# Fitting a minibinder to a HicB-like antitoxin

A phenylalanine sits on a helix of the target, a HicB-like antitoxin domain-containing protein from Pseudomonadota, offering its aromatic ring to a partner. Glutamates lie along the same helix, and a strand runs beside it.

Target sequence: MRYAIVIERAGNNFSGYVPDLPGCVATGATVEETETELLSAIQFHLEGLREDGVAAPAAESIVEYVFVPAQPCAPGDAPQAARP

Starting minibinder, 74 residues: SNYMTVTFTVTYRNKNGKREKVVYEREMEKDEDLLEFAERIKEEIEEEMKDDDVLGIIVKAENGPMLLLGRSKR

This is the structural model for those sequences.
Amino acid sequence: MRYAIVIERAGNNFSGYVPDLPGCVATGATVEETETELLSAIQFHLEGLREDGVAAPAAESIVEYVFVPAQPCAPGDAPQAARP
Amino acid sequence: SNYMTVTFTVTYRNKNGKREKVVYEREMEKDEDLLEFAERIKEEIEEEMKDDDVLGIIVKAENGPMLLLGRSKR
Repeated sequence: MRYAIVIERAGNNFSGYVPDLPGCVATGATVEETETELLSAIQFHLEGLREDGVAAPAAESIVEYVFVPAQPCAPGDAPQAARP
Repeated sequence: SNYMTVTFTVTYRNKNGKREKVVYEREMEKDEDLLEFAERIKEEIEEEMKDDDVLGIIVKAENGPMLLLGRSKR
């Protein structure tokens, strides 16, 4: 069985979470460290569910990259000082 | 108040191999990031309990989300 994970850059660190296991989170100095700690959190959570007689959530999340065409900013201005 | 209570329920294995739990409470400023706070406190707990085999920590913020953190070392 496998769960999708998401790892995000957070300043000089990384953080990770598991879409199908809300609350399972981890941080680390590297992507690899974050994955290792996230696996530990998953295992801890699944063991707790097993002890409570609760079925593990299905690994149903799909993580995809989509192509987003370039979206230009409003001409000549990063700040939006005026409104209609 | 500008603070909220965060409860840390630590599951660990004692030297006899039995799984046990201990609870810590800490106060966090409401504008502080919960994950950063929780990781900092987790490090403190793991250092304090370095003679025990900490398996994981359930973090529950008052009126907030629950986080499940695994162990840091192997």

The phenylalanine is target Phe44, and in the starting design binder Thr11 and Ile58 rested against it. The binder's fourth strand paired with the backbone of target Gly23 and Val25, while its first helix met target Val25, Thr27 and Glu37.

All structures and binding outcomes here came from a predictive model, and none was measured. A script chose the substitutions, making each variant from the incumbent, the best design up to that point.

## The binder's strands and the loop beyond them

The first variant, G70M, replaced a binder loop glycine that lightly brushed target Ser40 and Ala41. The modelled interface deteriorated sharply, and the binder could no longer be placed with confidence. Glycine fits tight spaces and allows unusual backbone angles, and methionine may have been unable to do one or both.

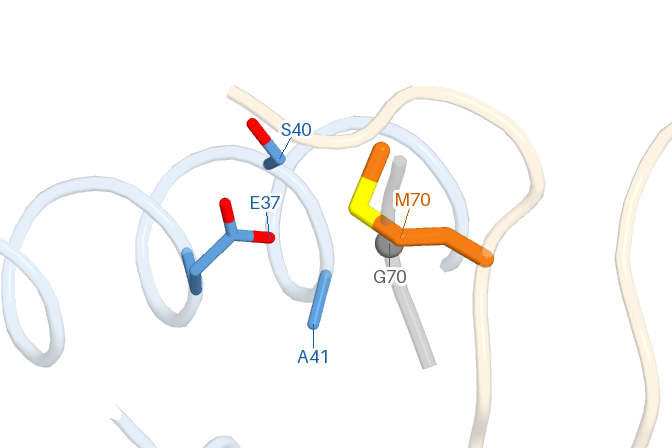
G70M near target Glu37, Ser40 and Ala41, with close-ups showing the old side chain in gray, the new one in orange and target residues in blue. In every panel, a dashed line is a polar contact in that particular model; the discussion ignores those that don't recur across predictions.

I57F changed an isoleucine on the binder's third strand that only grazed target Phe44. This substitution was predicted to stabilize the complex, and the variant became the incumbent. Phe57 made just as little contact with Phe44, so ring stacking does not explain the gain. Elsewhere, binder Arg19 lost its salt bridge to target Glu47 but settled against Glu51, and binder Lys73 came to rest on target Thr36. The benefit may have been indirect.

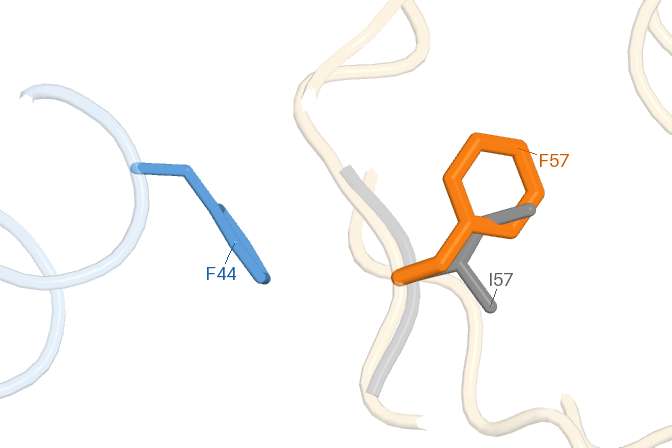
I57F beside target Phe44.

On the fourth strand, L69I altered a binder leucine that lay against target Val25. By the model, the variant was less likely to bind, and it was dropped. Ile69 still met Val25, but binder Glu39 lost its hydrogen bond to the backbone of target Thr27. Binder Lys73 traded its contact with target Thr36 for a backbone hydrogen bond to Glu37. Isoleucine branches close to the main chain, which may have nudged the partners out of alignment.

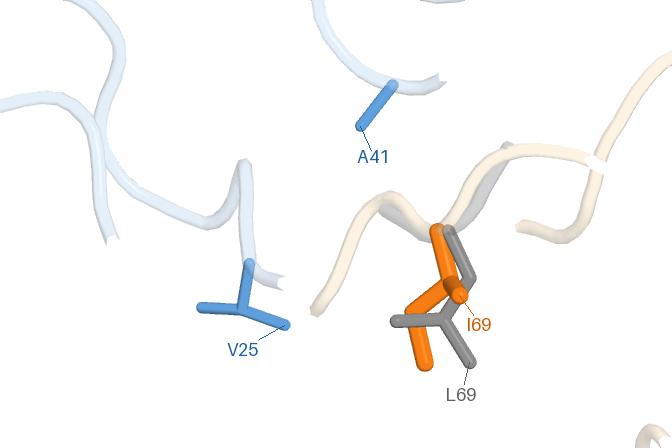
L69I with target Val25 and Ala41.

## Facing the target helix

K42Y and R71Y came together. Binder Lys42 had formed a salt bridge with target Glu37, and the backbone of binder Arg71 had hydrogen-bonded to target Ser40. The pair was predicted to destabilize the complex severely, leaving no reliable bound arrangement. Removing two positive charges near an acidic helix is a plausible cause, as is adding two bulky rings, but this variant could not separate the substitutions.

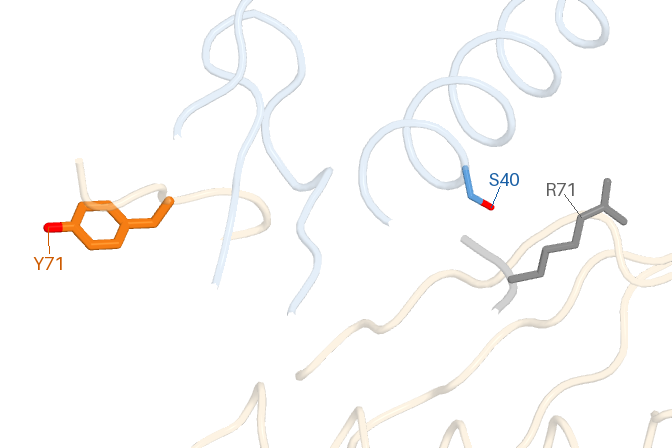
R71Y near target Ser40, with the variant laid onto the earlier design's pose.

Another pair, I58F and K73H, changed binder residues that leaned on target Phe44 and Thr36, respectively. The modelled interface deteriorated, and neither was kept. Phe58 hardly reached Phe44, although binder Leu68 gained contact with that ring. His73 stayed against Thr36, and binder Glu39 no longer sat close to target Glu37. Poorer packing at position 58 may have mattered, but the histidine could have contributed too.

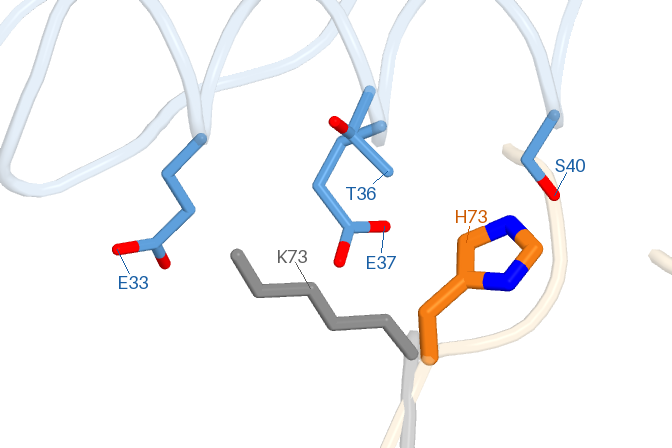
K73H among target Glu33, Thr36, Glu37 and Ser40.

Binder Ser72, in the loop, made only glancing contact with target Glu37 before the substitution S72N. The model made this variant less likely to bind than the incumbent. Asn72 touched Glu37 just as lightly, and binder Arg19 even regained its salt bridge with target Glu47. The contacts do not account for the decline.

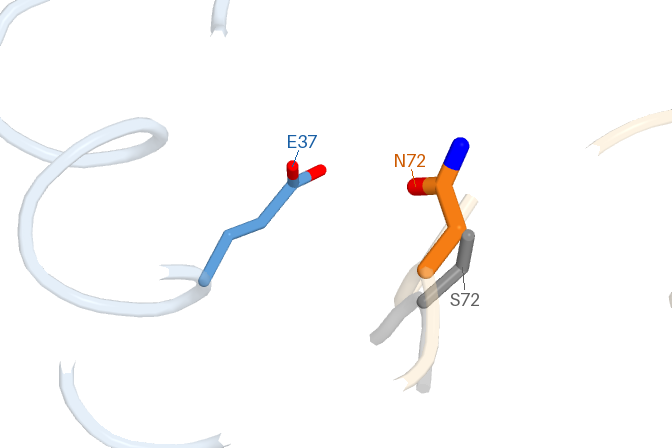
S72N next to target Glu37.

## The face of the target strand

L35E put a carboxylate on the binder's first helix, where leucine had covered target Val25 and Thr27. It was predicted to destabilize the complex, so leucine stayed. Glu35 merely skimmed target Ser15 and Val25. Binder Leu67 also lost contact with Val25, and binder Glu39 lost its hydrogen bond to the Thr27 backbone. A charged group is costly to withdraw from water, and it probably made a poor partner for the nonpolar valine.

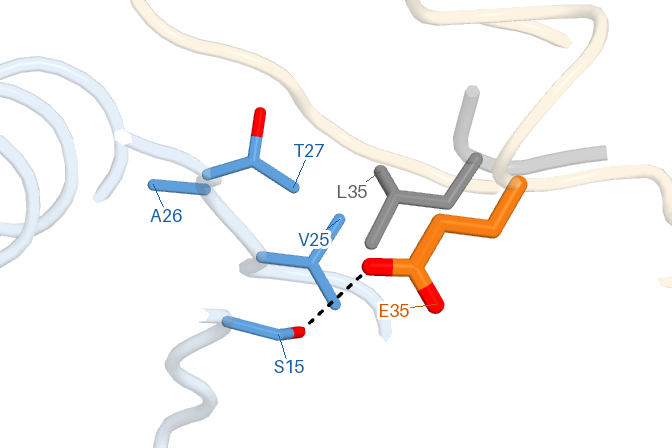
L35E facing target Ser15, Val25, Ala26 and Thr27.

## Along the glutamates of the target helix

On the binder's second strand, R19H replaced an arginine that lay along target Glu47 and Glu51 and formed a salt bridge with the latter. The variant was far less likely to bind, by the model, and had no dependable placement on the target. Histidine is shorter than arginine and mostly uncharged at neutral pH, so it probably could not maintain the charge pairing.

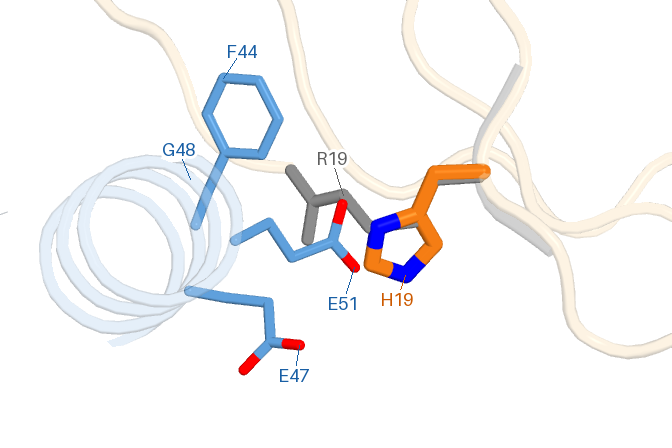
R19H laid onto the earlier design's pose, with target Phe44, Glu47, Gly48 and Glu51.

K42A exchanged the binder lysine that paired with target Glu37 for alanine. A large deterioration of the modelled interface followed, with no trustworthy complex to inspect. This time position 42 had changed alone, showing that the prediction depended on the lysine. Its salt bridge is the likely reason, consistent with the earlier variant that carried tyrosine here.

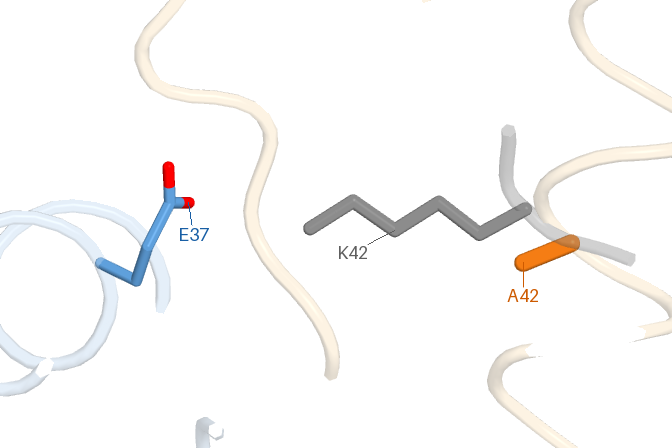
K42A opposite target Glu37.

S72D returned to the binder serine at the fringe of target Glu37. The substitution was predicted to destabilize the complex and was set aside. Asp72 brought a negative charge close to target Glu33 and Glu37, and binder Leu35 lost its contact with target Val25. Repulsion may have contributed, but neutral asparagine had also fared worse, suggesting that serine's small size or shape suited this loop.

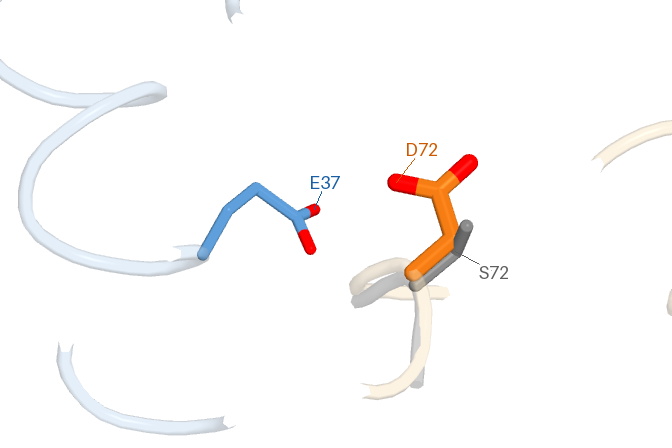
S72D beside target Glu37.

G70A added a single methyl group to the binder glycine near target Ser40 and Ala41. By the model, binding became much less likely, and no convincing docked structure emerged. Since alanine and methionine had both caused large setbacks, the position probably needed either glycine's backbone freedom or the absence of a side chain.

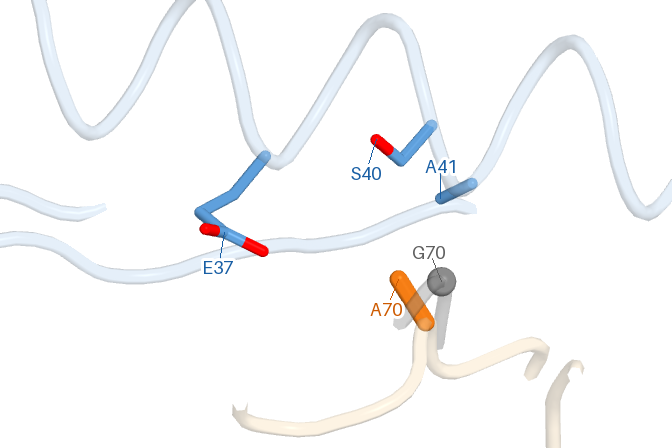
G70A with target Glu37, Ser40 and Ala41.

## Between target Thr27 and Phe44

The next variant combined E39H and L69M. Binder Glu39 had rested on target Thr27, hydrogen-bonding to both its side chain and its backbone, while sitting near the like charge of target Glu37. Binder Leu69 had pressed against target Val25. The modelled interface improved, and both substitutions joined I57F in the incumbent.

His39 stayed against Thr27 without those hydrogen bonds, and Met69 lightly touched target Val25, Ala41 and Phe44. Relief of charge repulsion may have outweighed the lost bonds, or flexible methionine may have fitted more easily. Neither substitution was tested alone, so the credit belongs to the pair.

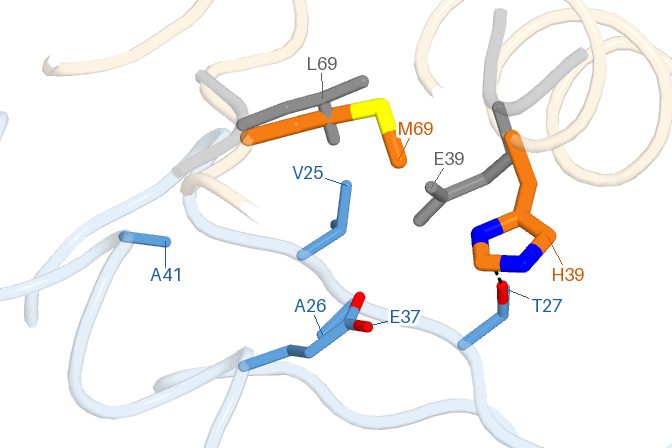
E39H and L69M with target Val25, Ala26, Thr27, Glu37 and Ala41.

G56S gave a side chain to a glycine on the binder's third strand, just within reach of target Phe44. It was predicted to destabilize the complex greatly, and the binder's position became uncertain. Serine may have crowded the ring or disturbed the binder's own fold, though there were no reliable contacts to show which. Glycine was retained.

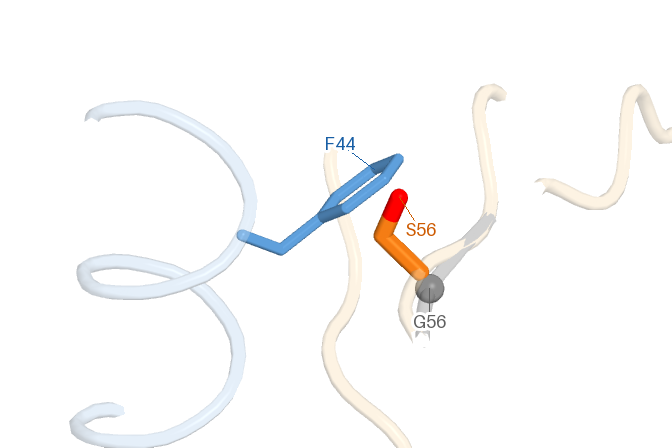
G56S near target Phe44, with the variant laid onto the earlier design's pose.

## The polar contacts at target Ser40 and Glu51

R19M and R71K replaced two binder arginines. Arg19 had lain against target Glu47 and Glu51, with a salt bridge to Glu51, while Arg71 had used its backbone to bond with target Ser40. The modelled interface deteriorated, and the incumbent stood.

Met19 scarcely reached Glu51, Lys71 preserved the backbone hydrogen bond, and binder Met69 gained closer contact with target Val25. The missing salt bridge is a reasonable explanation and agrees with R19H, although an effect of R71K cannot be excluded.

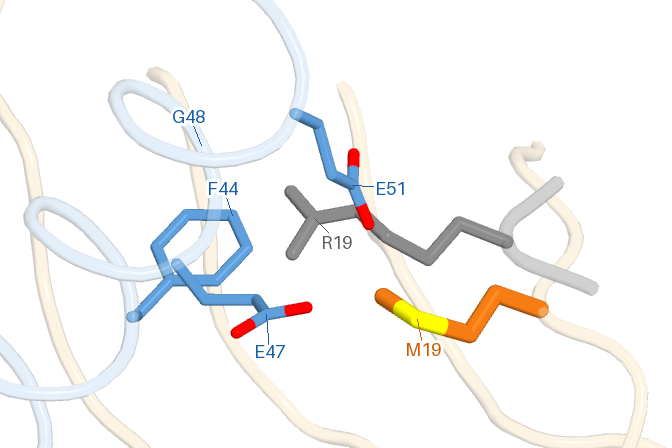
R19M with target Phe44, Glu47, Gly48 and Glu51.

## The strand pairing around target Gly23

M66I changed a methionine on the binder's fourth strand that had only marginal contact with target Gly23. The modelled interface held about level, and the substitution was not carried forward. Ile66 was equally peripheral. Binder Met69 gained packing against target Val25, while binder Arg19 lost its contact with target Glu47. Neither side chain at position 66 seemed to contribute much.

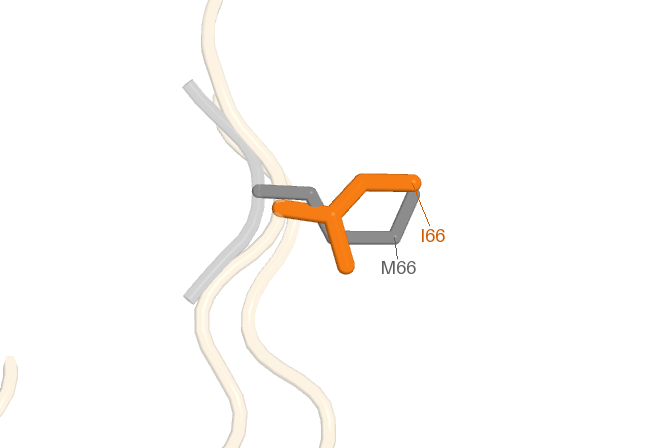
M66I, with no target residue close enough to be drawn.

L68I altered the binder residue whose backbone hydrogen-bonded to the backbones of target Gly23 and Val25, and which nestled against target Gly23, Cys24, Phe44 and His45. The variant was more likely to bind, by the model, and became the incumbent. Ile68 kept the same bonds and neighbours, so the contacts offer no explanation. Isoleucine's preference for strands may have steadied the pairing, although the same exchange at position 69 had been unfavorable.

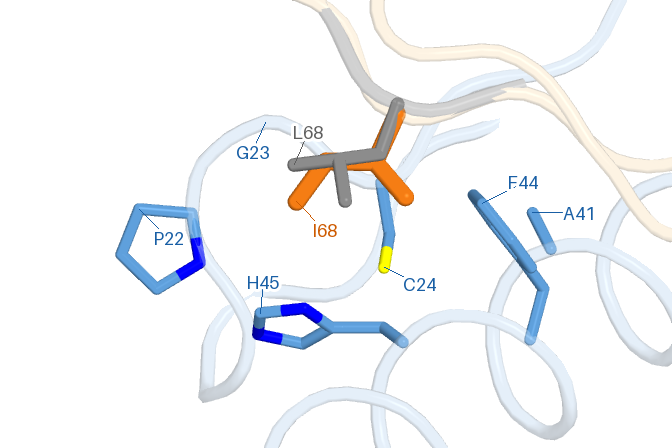
L68I among target Pro22, Gly23, Cys24, Ala41, Phe44 and His45.

## The interface as a whole

The best design carried E39H, I57F, L68I and L69M. Its interface was predicted with confidence, and by the model it was far more likely to bind than the starting design.

Final sequence: SNYMTVTFTVTYRNKNGKREKVVYEREMEKDEDLLEFAHRIKEEIEEEMKDDDVLGFIVKAENGPMLIMGRSKR

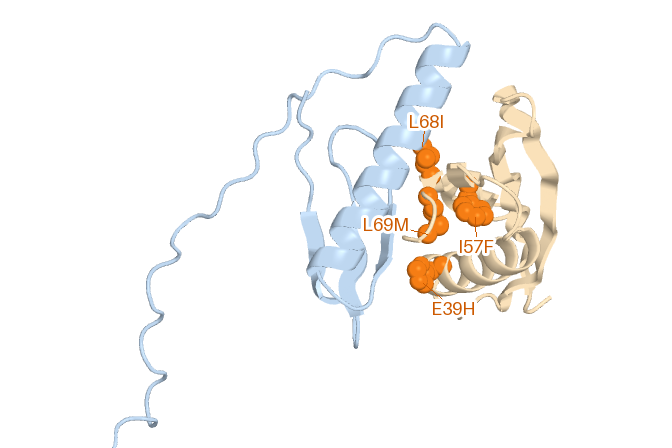
The whole final complex, with the target in pale blue, the binder in pale orange and side chains that differ from the start as orange spheres.

For this target, the predictions favored a binder strand paired with the backbone of target Gly23 and Val25, with isoleucine at binder position 68 reaching Phe44 and His45. Largely nonpolar contacts surrounded that pairing: binder Leu35 and Leu67 on target Val25, and binder Thr11, Leu55 and Ile58 on target Phe44. Binder Phe57 was favored despite little direct contact, and His39 and Met69 were favored as a pair.

Along the acidic helix, the predictions favored long, positive side chains, with binder Lys42 meeting target Glu37 and binder Arg19 meeting target Glu51. The binder's loop added a backbone hydrogen bond from Arg71 to target Ser40 and a contact from Lys73 to target Thr36. The model's results argued against removing either salt bridge, placing an acid at binder position 35, or exchanging binder Ser72 for asparagine or aspartate. They also argued for leaving binder Gly56 and Gly70 alone: both hardly touched the target, yet even a small side chain at either was predicted to destabilize the complex severely.